# Antibody variants against a DUF357 domain-containing protein

Target, a DUF357 domain-containing protein: MIRRREENRSKPAKTMNPDGGLEGDLRAETLKWQKRAEDLFSSASGDEHFLENISAYLSDSNYFLEKGDLIRAFEAVVWAWAWMEIGLEIKCLKKKG

Starting antibody Fv, numbered sequentially along each chain: VH: QVQLLQSGAELVRPGASVTLSCKASGYTSTFYVIHWVKQTPVRGLDWIGAFDSFQGKAASNQKVKGRAILTADKSSSTAYMELRSLTSEDSAVYYCTRRFHFLSEPVWGTGTTVTVSS VL: DVLMTQTPLSLPVSLGGQASISCRSSQSLLDINLLTYREWYLQKPGQSPKLLIYKVSNRASGVPDRFSGSGSGTDFTLKISRVETEDLGVYYCFQRLSKPRTFGGGTKLEIK

Here is the predicted structure of the unmutated complex.
């Protein structure tokens, strides 16, 4: 059903290749970590302030991704992950099961 | 820019149920906690509860224990509160609200007036 | 539940005057992380509430510096210098550290 367009030319555009190279890698890495962070967060419980703050960082990441700000999108999901890892380490959070 | 748009006014009889909606616009919201707040002229603002859309879990104030069902539909970016077994004390304006970390402040919905009359 | 007692309930002021609103919680609102999640909201007639102050003393975006918050433990204060007509409405204090989250009863700011 989904048809790949003929945009895969023999020579990439000099000024942009939005889905390739460093930009494409950053977008892919952001999506990967959003998924991982979402999965871990869905199994976390504990301090409500940590949980709400983590949720806000994940929401920020999605917002920046939608706006095309890949740097802030990735930064935000890294912060969400850091809050989860720190929360688990200091036992403000715990994993379910 | 980001707005929470709430459903229109409701007129209901005691004992009935009502479902209020809260739709985010301005971006696709996927992972957030939505809070619900009740307002009456006499009592002012009262926190009702929250729904965590990441975990699929709700928490509610003991005042509405068992009567408030909080949910969300990620695909439509809409949160819902069903309030059951209504009495005249449930007549109020109901707000939804959420935080964005990058805004440093909550966004509040437009409010839904519920009138319970016999 | 943490009771949030606001005083006064009604506060008439002259334009350009000063206003002070007090909020006392029935319990200290400190946790092991020493976080204090005390906030002040203004609700103007016909509008949704808007955040003025978060974490006791930090002004929200776009809030003029004539608004200031202070306090610790159980006692918190909002001060407004040089009151303007756009400041009229009902002010609520709020805590979101302890469940259930609770608001004060509100203070209506009026021009006398």
């Amino acid at each position: 059903m989904i048809r790949r367009r003929e945009e895969n030319r023999s020579k990439p555009a000099k000024t942009m290749n939005p889905d390739g190279g460093l930009e494409g890698d950053l977008r892919a890495e952001t999506l990967k970590w959003q998924k991982r962070a979402e999965d871990l967060f869905s199994s976390a419980s504990g301090d409500e302030h940590f949980l709400e703050n983590i949720s806000a960082y994940l929401s920020d990441s999605n917002y920046f991704l939608e706006k095309g700000d890949l740097i802030r999108a990735f930064e935000a999901v890294v912060w969400a992950w850091a809050w989860m890892e720190i929360g688990l380490e200091i036992k403000c959070l715990k994993k379910k099961g | 820019q980001v707005q929470l748009l709430q459903s229109g006014a409701e007129l209901v009889r005691p004992g009935a149920s009502v479902t209020l909606s809260c739709k985010a616009s301005g971006y696709t919201s996927t992972f957030y906690v939505i809070h619900w707040v009740k307002q009456t002229p006499v009592r002012g603002l009262d926190w009702i509860g929250a729904f965590d859309s990441f975990q699929g879990k709700a928490a509610s104030n003991q005042k509405v224990k068992g009567r408030a069902i909080l949910t969300a539909d990620k695909s439509s970016s809409t949160a819902y509160m069903e309030l059951r077994s209504l009495t005249s004390e449930d007549s109020a304006v109901y707000y939804c609200t959420r935080r964005f970390h990058f805004l440093s402040e909550p966004v509040w919905g437009t409010g839904t007036t519920v009138t319970v009359s016999s | 539940d943490v009771l949030m007692t606001q005083t006064p309930l009604s506060l008439p002021v002259s334009l350009g005057g000063q206003a002070s609103i007090s909020c006392r919680s029935s319990q200290s609102l400190l946790d092991i992380n020493l976080l204090t999640y005390r906030e002040w909201y203004l609700q103007k007639p016909g509008q949704s509430p808007k955040l003025l102050i978060y974490k006791v003393s930090n002004r929200a975006s776009g809030v003029p510096d004539r608004f200031s918050g202070s306090g610790s433990g159980t006692d918190f204060t909002l001060k407004i210098s040089r009151v303007e007509t756009e400041d009229l409405g009902v002010y609520y204090c709020f805590q979101r550290l302890s469940k259930p989250r609770t608001f004060g009863g509100g203070t209506k700011l009026e021009i006398k």

All structures and changes in binding described here are computed, not measured.

## Heavy F54Y and Q55K

Heavy F54Y with Q55K likely makes a looser binder than the starting design, which is the current lead. In CDR-H2 of the lead, F54 rests against target E38, F41, S55 and L58, and Q55 hydrogen-bonds to the target A44 backbone. The changes add a hydroxyl and a positive charge, but the new complex is too uncertain to assign contacts.

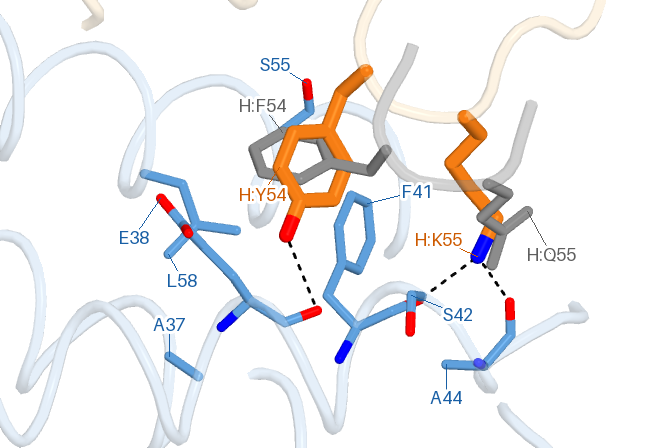
Heavy F54Y and Q55K near target E38, F41, A44 and L58, with old side chains gray, new ones orange and target residues blue. The close-ups each come from a single predicted structure, whose polar contacts are dashed; the discussion ignores those that don't recur across predictions.

## Heavy F100W and light R101K

Introducing heavy F100W and light R101K impairs predicted binding. Heavy F100 only grazes target S59 and D60, while light R101 forms a salt bridge with target E52. Lysine keeps the charge with less reach, though without a reliable model the fate of that bridge is unknown.

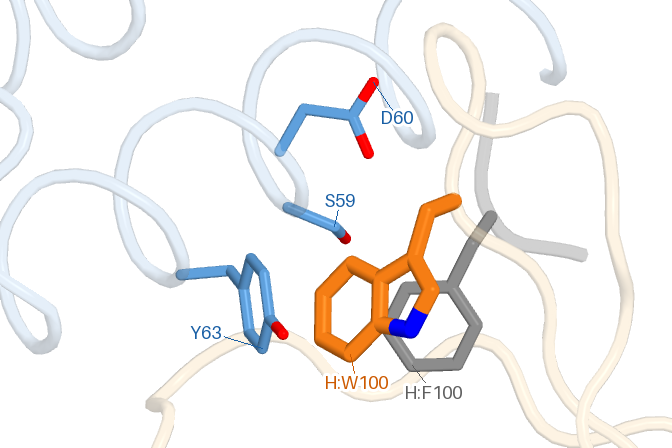
Heavy F100W beside target S59, D60 and Y63.

## Heavy Y27K and F31Y

Heavy Y27K with F31Y is a predicted loss for binding. In CDR-H1, Y27 hydrogen-bonds to target S59 and lies against Y63, and heavy F31 touches target E38. Removing the ring at 27 may be costly, but the variant's placement is unresolved.

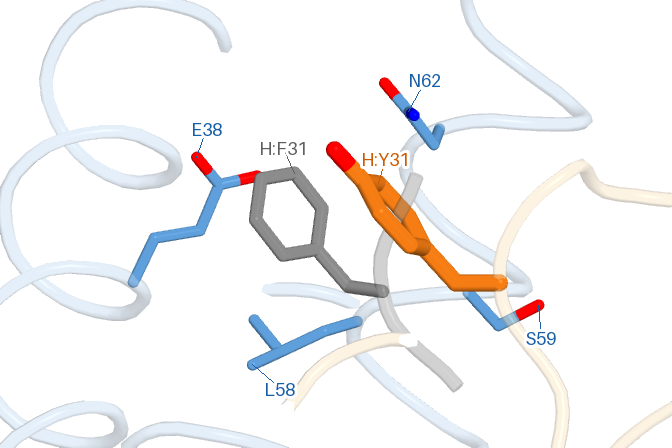
Heavy F31Y near target E38, L58, S59 and N62.

## Heavy F31W and light K99Y

Heavy F31W with light K99Y is expected to loosen binding. Tyrosine cannot replace the salt bridge between light K99 and target E48, and tryptophan enlarges the ring that meets target E38. No dependable new contacts emerge.

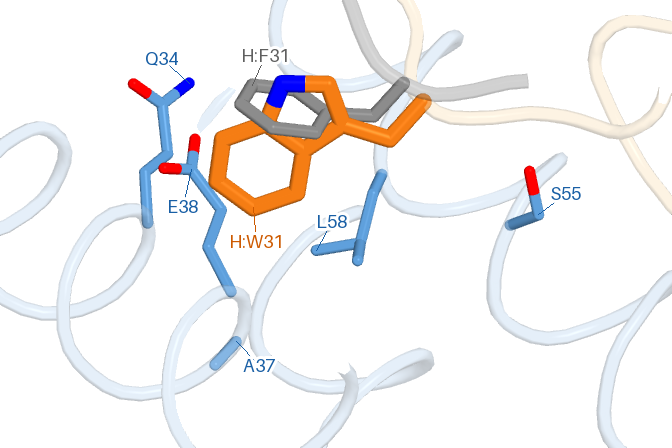
Heavy F31W overlaid on the earlier pose, near target Q34, E38 and L58.

## Heavy Y32H and F100Y

In this binder, heavy Y32H and F100Y weaken predicted binding. Both original rings are peripheral, with Y32 brushing target S55 and F100 brushing target S59 and D60. These slight contacts do not explain the result, and the new pose is uncertain.

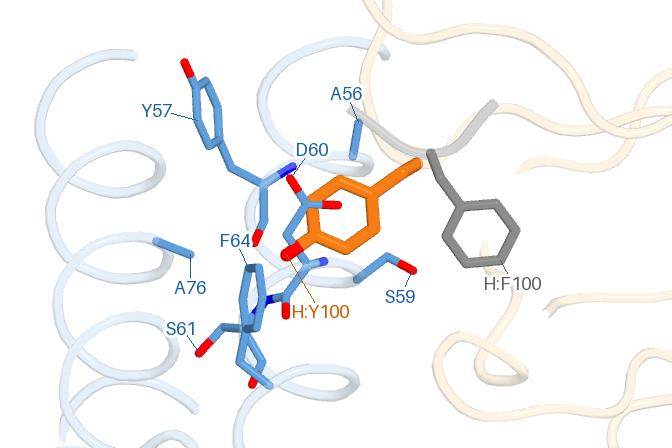
Heavy F100Y overlaid on the earlier pose, near target A56, S59 and D60.

## Heavy F31W and R98W

Heavy F31W with R98W counts as a computed loss. The hydrogen bond from R98 in CDR-H3 to target S59 may be hard to keep with a rigid indole, and position 31 again grows beside target E38. The model cannot place this variant reliably.

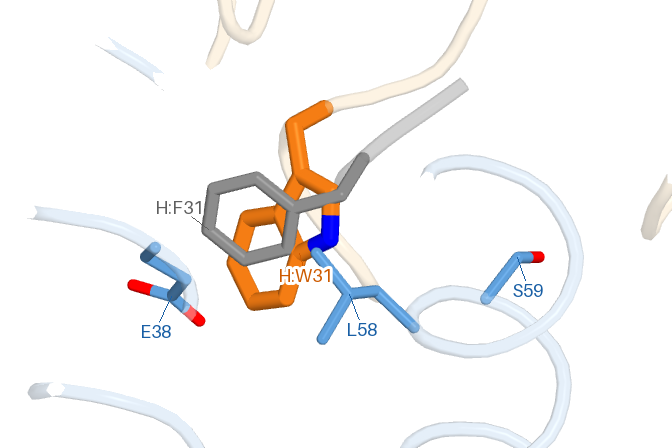
Heavy F31W overlaid on the earlier pose, near target E38, L58 and S59.

## Heavy Y32R and F102Y

Heavy Y32R with F102Y likely gives a looser binder than the current lead. Y32 only skims target S55, and heavy F102 has no persistent contact. With the new pose also in doubt, the cause is unclear.

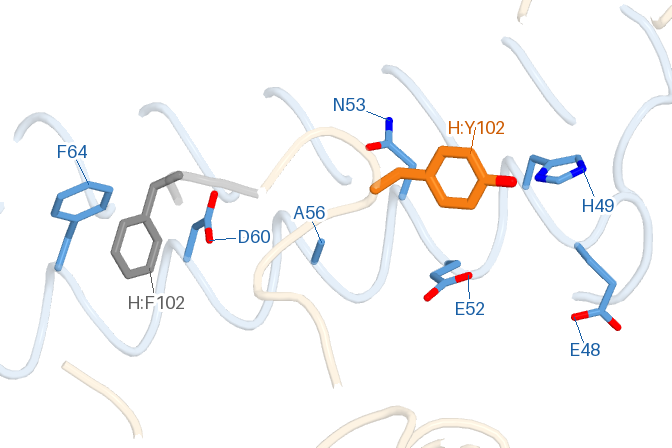
Heavy F102Y overlaid on the earlier pose, near target N53, A56, D60 and F64.

## Heavy G26R and light K99W

Adding heavy G26R and light K99W impairs modelled binding. Arginine puts a positive charge where glycine grazes target K67, and tryptophan removes the charge paired with target E48. Either could matter, but the complex is poorly defined, and the starting design remains the lead.

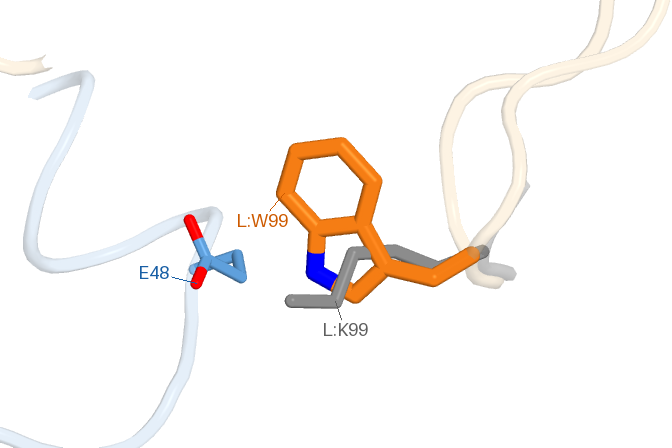
Light K99W overlaid on the earlier pose, beside target E48.

## Heavy F31P and H101K

Heavy F31P with H101K is a predicted gain for binding. Position 31 exchanges its contact with target E38 for a backbone hydrogen bond to S59. Heavy K101 hydrogen-bonds to target N53 instead of Y57, while still lying against A56 and Y57 and keeping its backbone bond to D60.

The pose shifts. Heavy T30 reaches target N62, and heavy F102 meets target F64 and E75. The bond from heavy H35 to target E52 disappears, as do the contacts of light Y37 and R96 with target H49. The gain may reflect this repositioning, and neither change can be credited alone. This design becomes the lead.

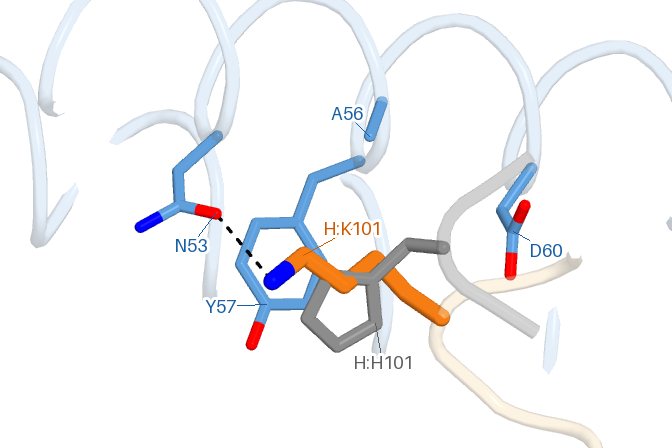
Heavy H101K among target N53, A56, Y57 and D60.

## Heavy V33T and F102L

Heavy V33T with F102L likely makes a tighter binder than the current lead. Neither residue at 33 contacts the target consistently. Heavy L102 keeps phenylalanine's contacts with target Y57, F64, R72, E75 and A76 and its backbone bond to D60, losing only W79. Leucine may fit this partly hydrophobic site more easily, although the contacts alone do not explain the gain. Both changes carry forward.

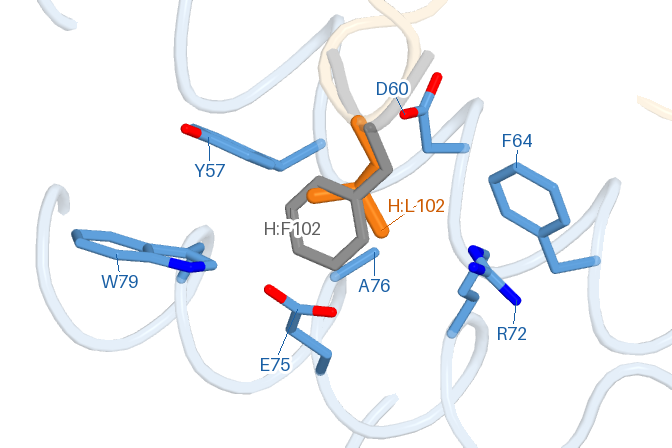
Heavy F102L among target Y57, F64, R72, E75, A76 and W79.

## Heavy P31F and K101R

Introducing heavy P31F and K101R greatly impairs predicted binding. F31 returns to target E38 and gives up the backbone bond to S59. Heavy R101 keeps lysine's contacts and adds a hydrogen bond to target Y57.

The pose shifts, separating heavy T30 from target N62 and heavy Q55 from target L51, while light R101 replaces light K99 as the partner of target E52. The extra hydrogen bond apparently cannot offset the disruption, and the lead stands.

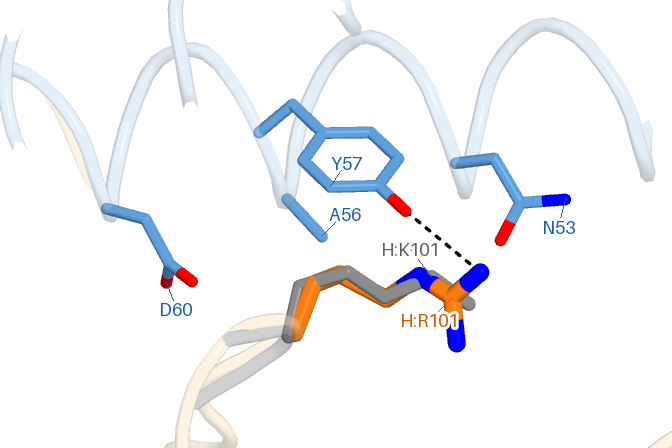
Heavy K101R among target N53, A56, Y57 and D60.

## Heavy D52Y and F100Y

Heavy D52Y with F100Y amounts to a predicted loss. Position 52 in CDR-H2 switches its hydrogen bond from target S55 to E48, and heavy 100 keeps target D60 but trades Y63 for S59.

In the shifted pose, heavy T28 and T33 gain hydrogen bonds to target N62 and S55, respectively. However, three links break: heavy P31 to target S59, heavy L102 to target R72, and light K99 to target E52. The bulkier residue at 52 may displace the binder. Neither change is kept.

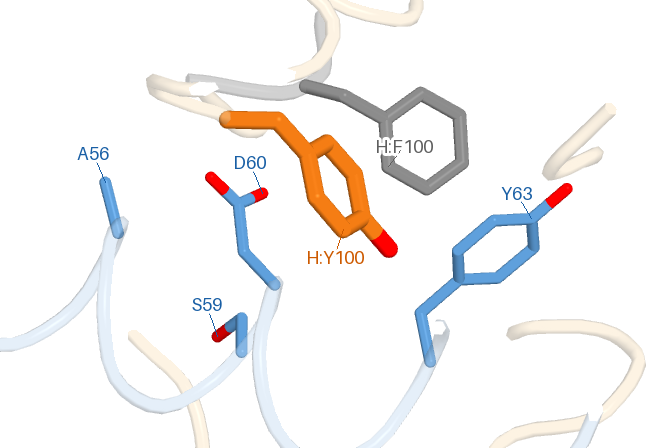
Heavy F100Y near target A56, S59, D60 and Y63.

## Heavy T30I and light K99S

Heavy T30I with light K99S is expected to bind far more loosely than the current lead. Short, neutral serine loses both salt bridges, to target E48 and E52. Heavy I30 leaves target N62 for S59, D60 and Y63.

As the pose moves, heavy Y32 gains target A56 and D60, but heavy V2, T28 and Q55 lose target Y63, E66 and L51, respectively. Lost charge pairing plausibly contributes, and the lead is unchanged.

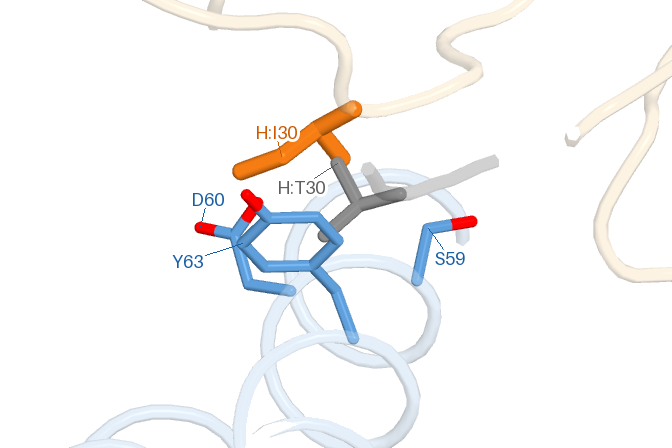
Heavy T30I near target S59, D60 and Y63, with the old binder overlaid on the new pose.

## Heavy Y27R and L102W

Together, heavy Y27R and L102W sharply weaken computed binding. R27 hardly reaches target E66, on which tyrosine rested, despite their opposite charges. Heavy W102 keeps the backbone bond to target D60 and lies against D60, Y63 and F64, but leaves Y57, R72, E75 and A76, suggesting that it is too large for leucine's site.

Heavy L103 also loses target F64. New contacts from light L97 to target H49 and light R101 to target E52 do not appear to compensate, so the lead stays.

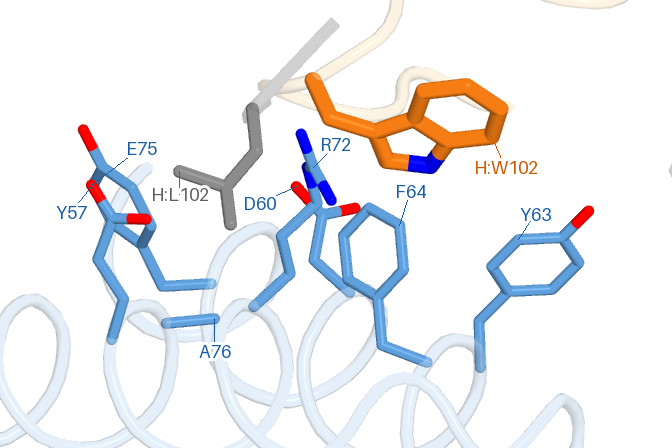
Heavy L102W near target Y57, D60, Y63, F64 and R72.

## Heavy F54M and R99E

Heavy F54M with R99E is a modelled gain for binding. M54 keeps target F41 and L58, drops E38, and adds S55 and S59, perhaps because its flexible chain follows the helix surface better than a ring. Heavy E99 only brushes target D60, where arginine had no lasting contact, so its role is unclear. Heavy R98 now also lies against target Y63, and heavy K101 against target N53. This pair becomes the lead.

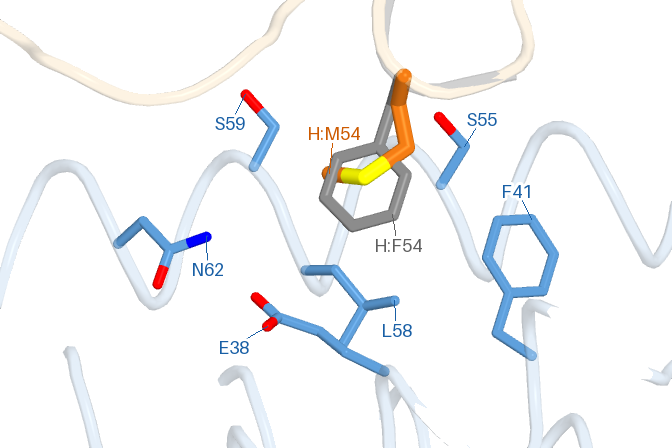
Heavy F54M among target E38, F41, S55, L58 and S59.

## Heavy K101R and L102S

Heavy K101R with L102S likely makes a much looser binder than the current lead. Heavy R101 retains most of lysine's contacts. S102 adds a hydrogen bond to target D60 but abandons F64, R72, E75 and A76, while heavy R98 trades target Y63 for a salt bridge with D60. Emptying the leucine site is a plausible cause, although K101R appears in both of its designs alongside a large predicted loss and may contribute.

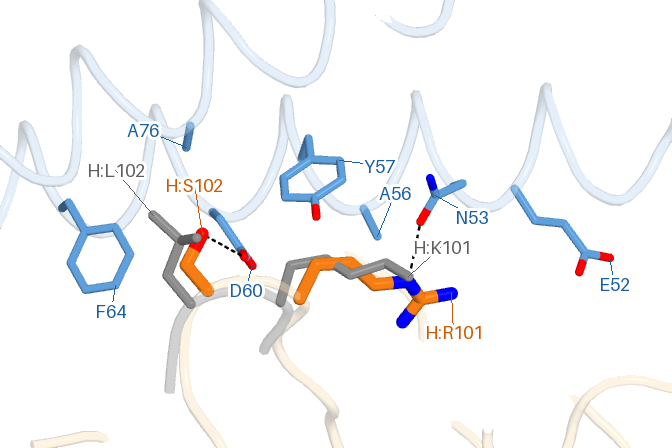
Heavy K101R and L102S near target N53, Y57, D60, F64 and A76.

## Final design and target preferences

The best design carries heavy F31P, V33T, F54M, R99E, H101K and F102L. It has a confidently modelled interface and is predicted to bind far better than the start.

Final sequence: VH: QVQLLQSGAELVRPGASVTLSCKASGYTSTPYTIHWVKQTPVRGLDWIGAFDSMQGKAASNQKVKGRAILTADKSSSTAYMELRSLTSEDSAVYYCTREFKLLSEPVWGTGTTVTVSS VL: DVLMTQTPLSLPVSLGGQASISCRSSQSLLDINLLTYREWYLQKPGQSPKLLIYKVSNRASGVPDRFSGSGSGTDFTLKISRVETEDLGVYYCFQRLSKPRTFGGGTKLEIK

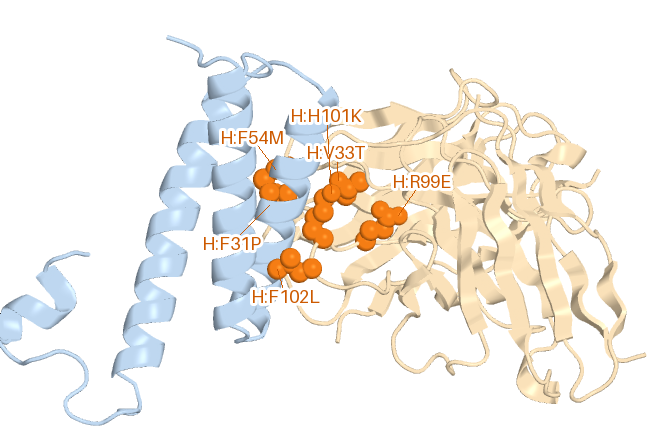
The final complex, with the target pale blue, the binder pale orange and side chains that differ from the start as orange spheres.

The predictions favor a heavy-chain interface centered on the target helix around D60. In CDR-H3, they favor lysine at 101, reaching target N53, A56 and Y57, and a medium hydrophobic residue at 102, against target F64, R72, E75 and A76. Both bond to target D60 through their backbones. Heavy R98 and F100 cover target S59, D60 and Y63.

Elsewhere, they favor proline at heavy 31 beside target S59, a flexible hydrophobic residue at heavy 54 against target F41 and L58, and a positive charge at light 99 facing target E48 and E52. Heavy Y27, T30 and D52 are worth retaining for their contacts with target E66, N62 and S55, respectively.

Designs with larger rings at heavy 31 or 100, a positive charge at heavy 27, arginine at heavy 101, tryptophan or serine at heavy 102, or a neutral light 99 all have weaker predicted binding. Because every change comes in a pair, these preferences remain inferences.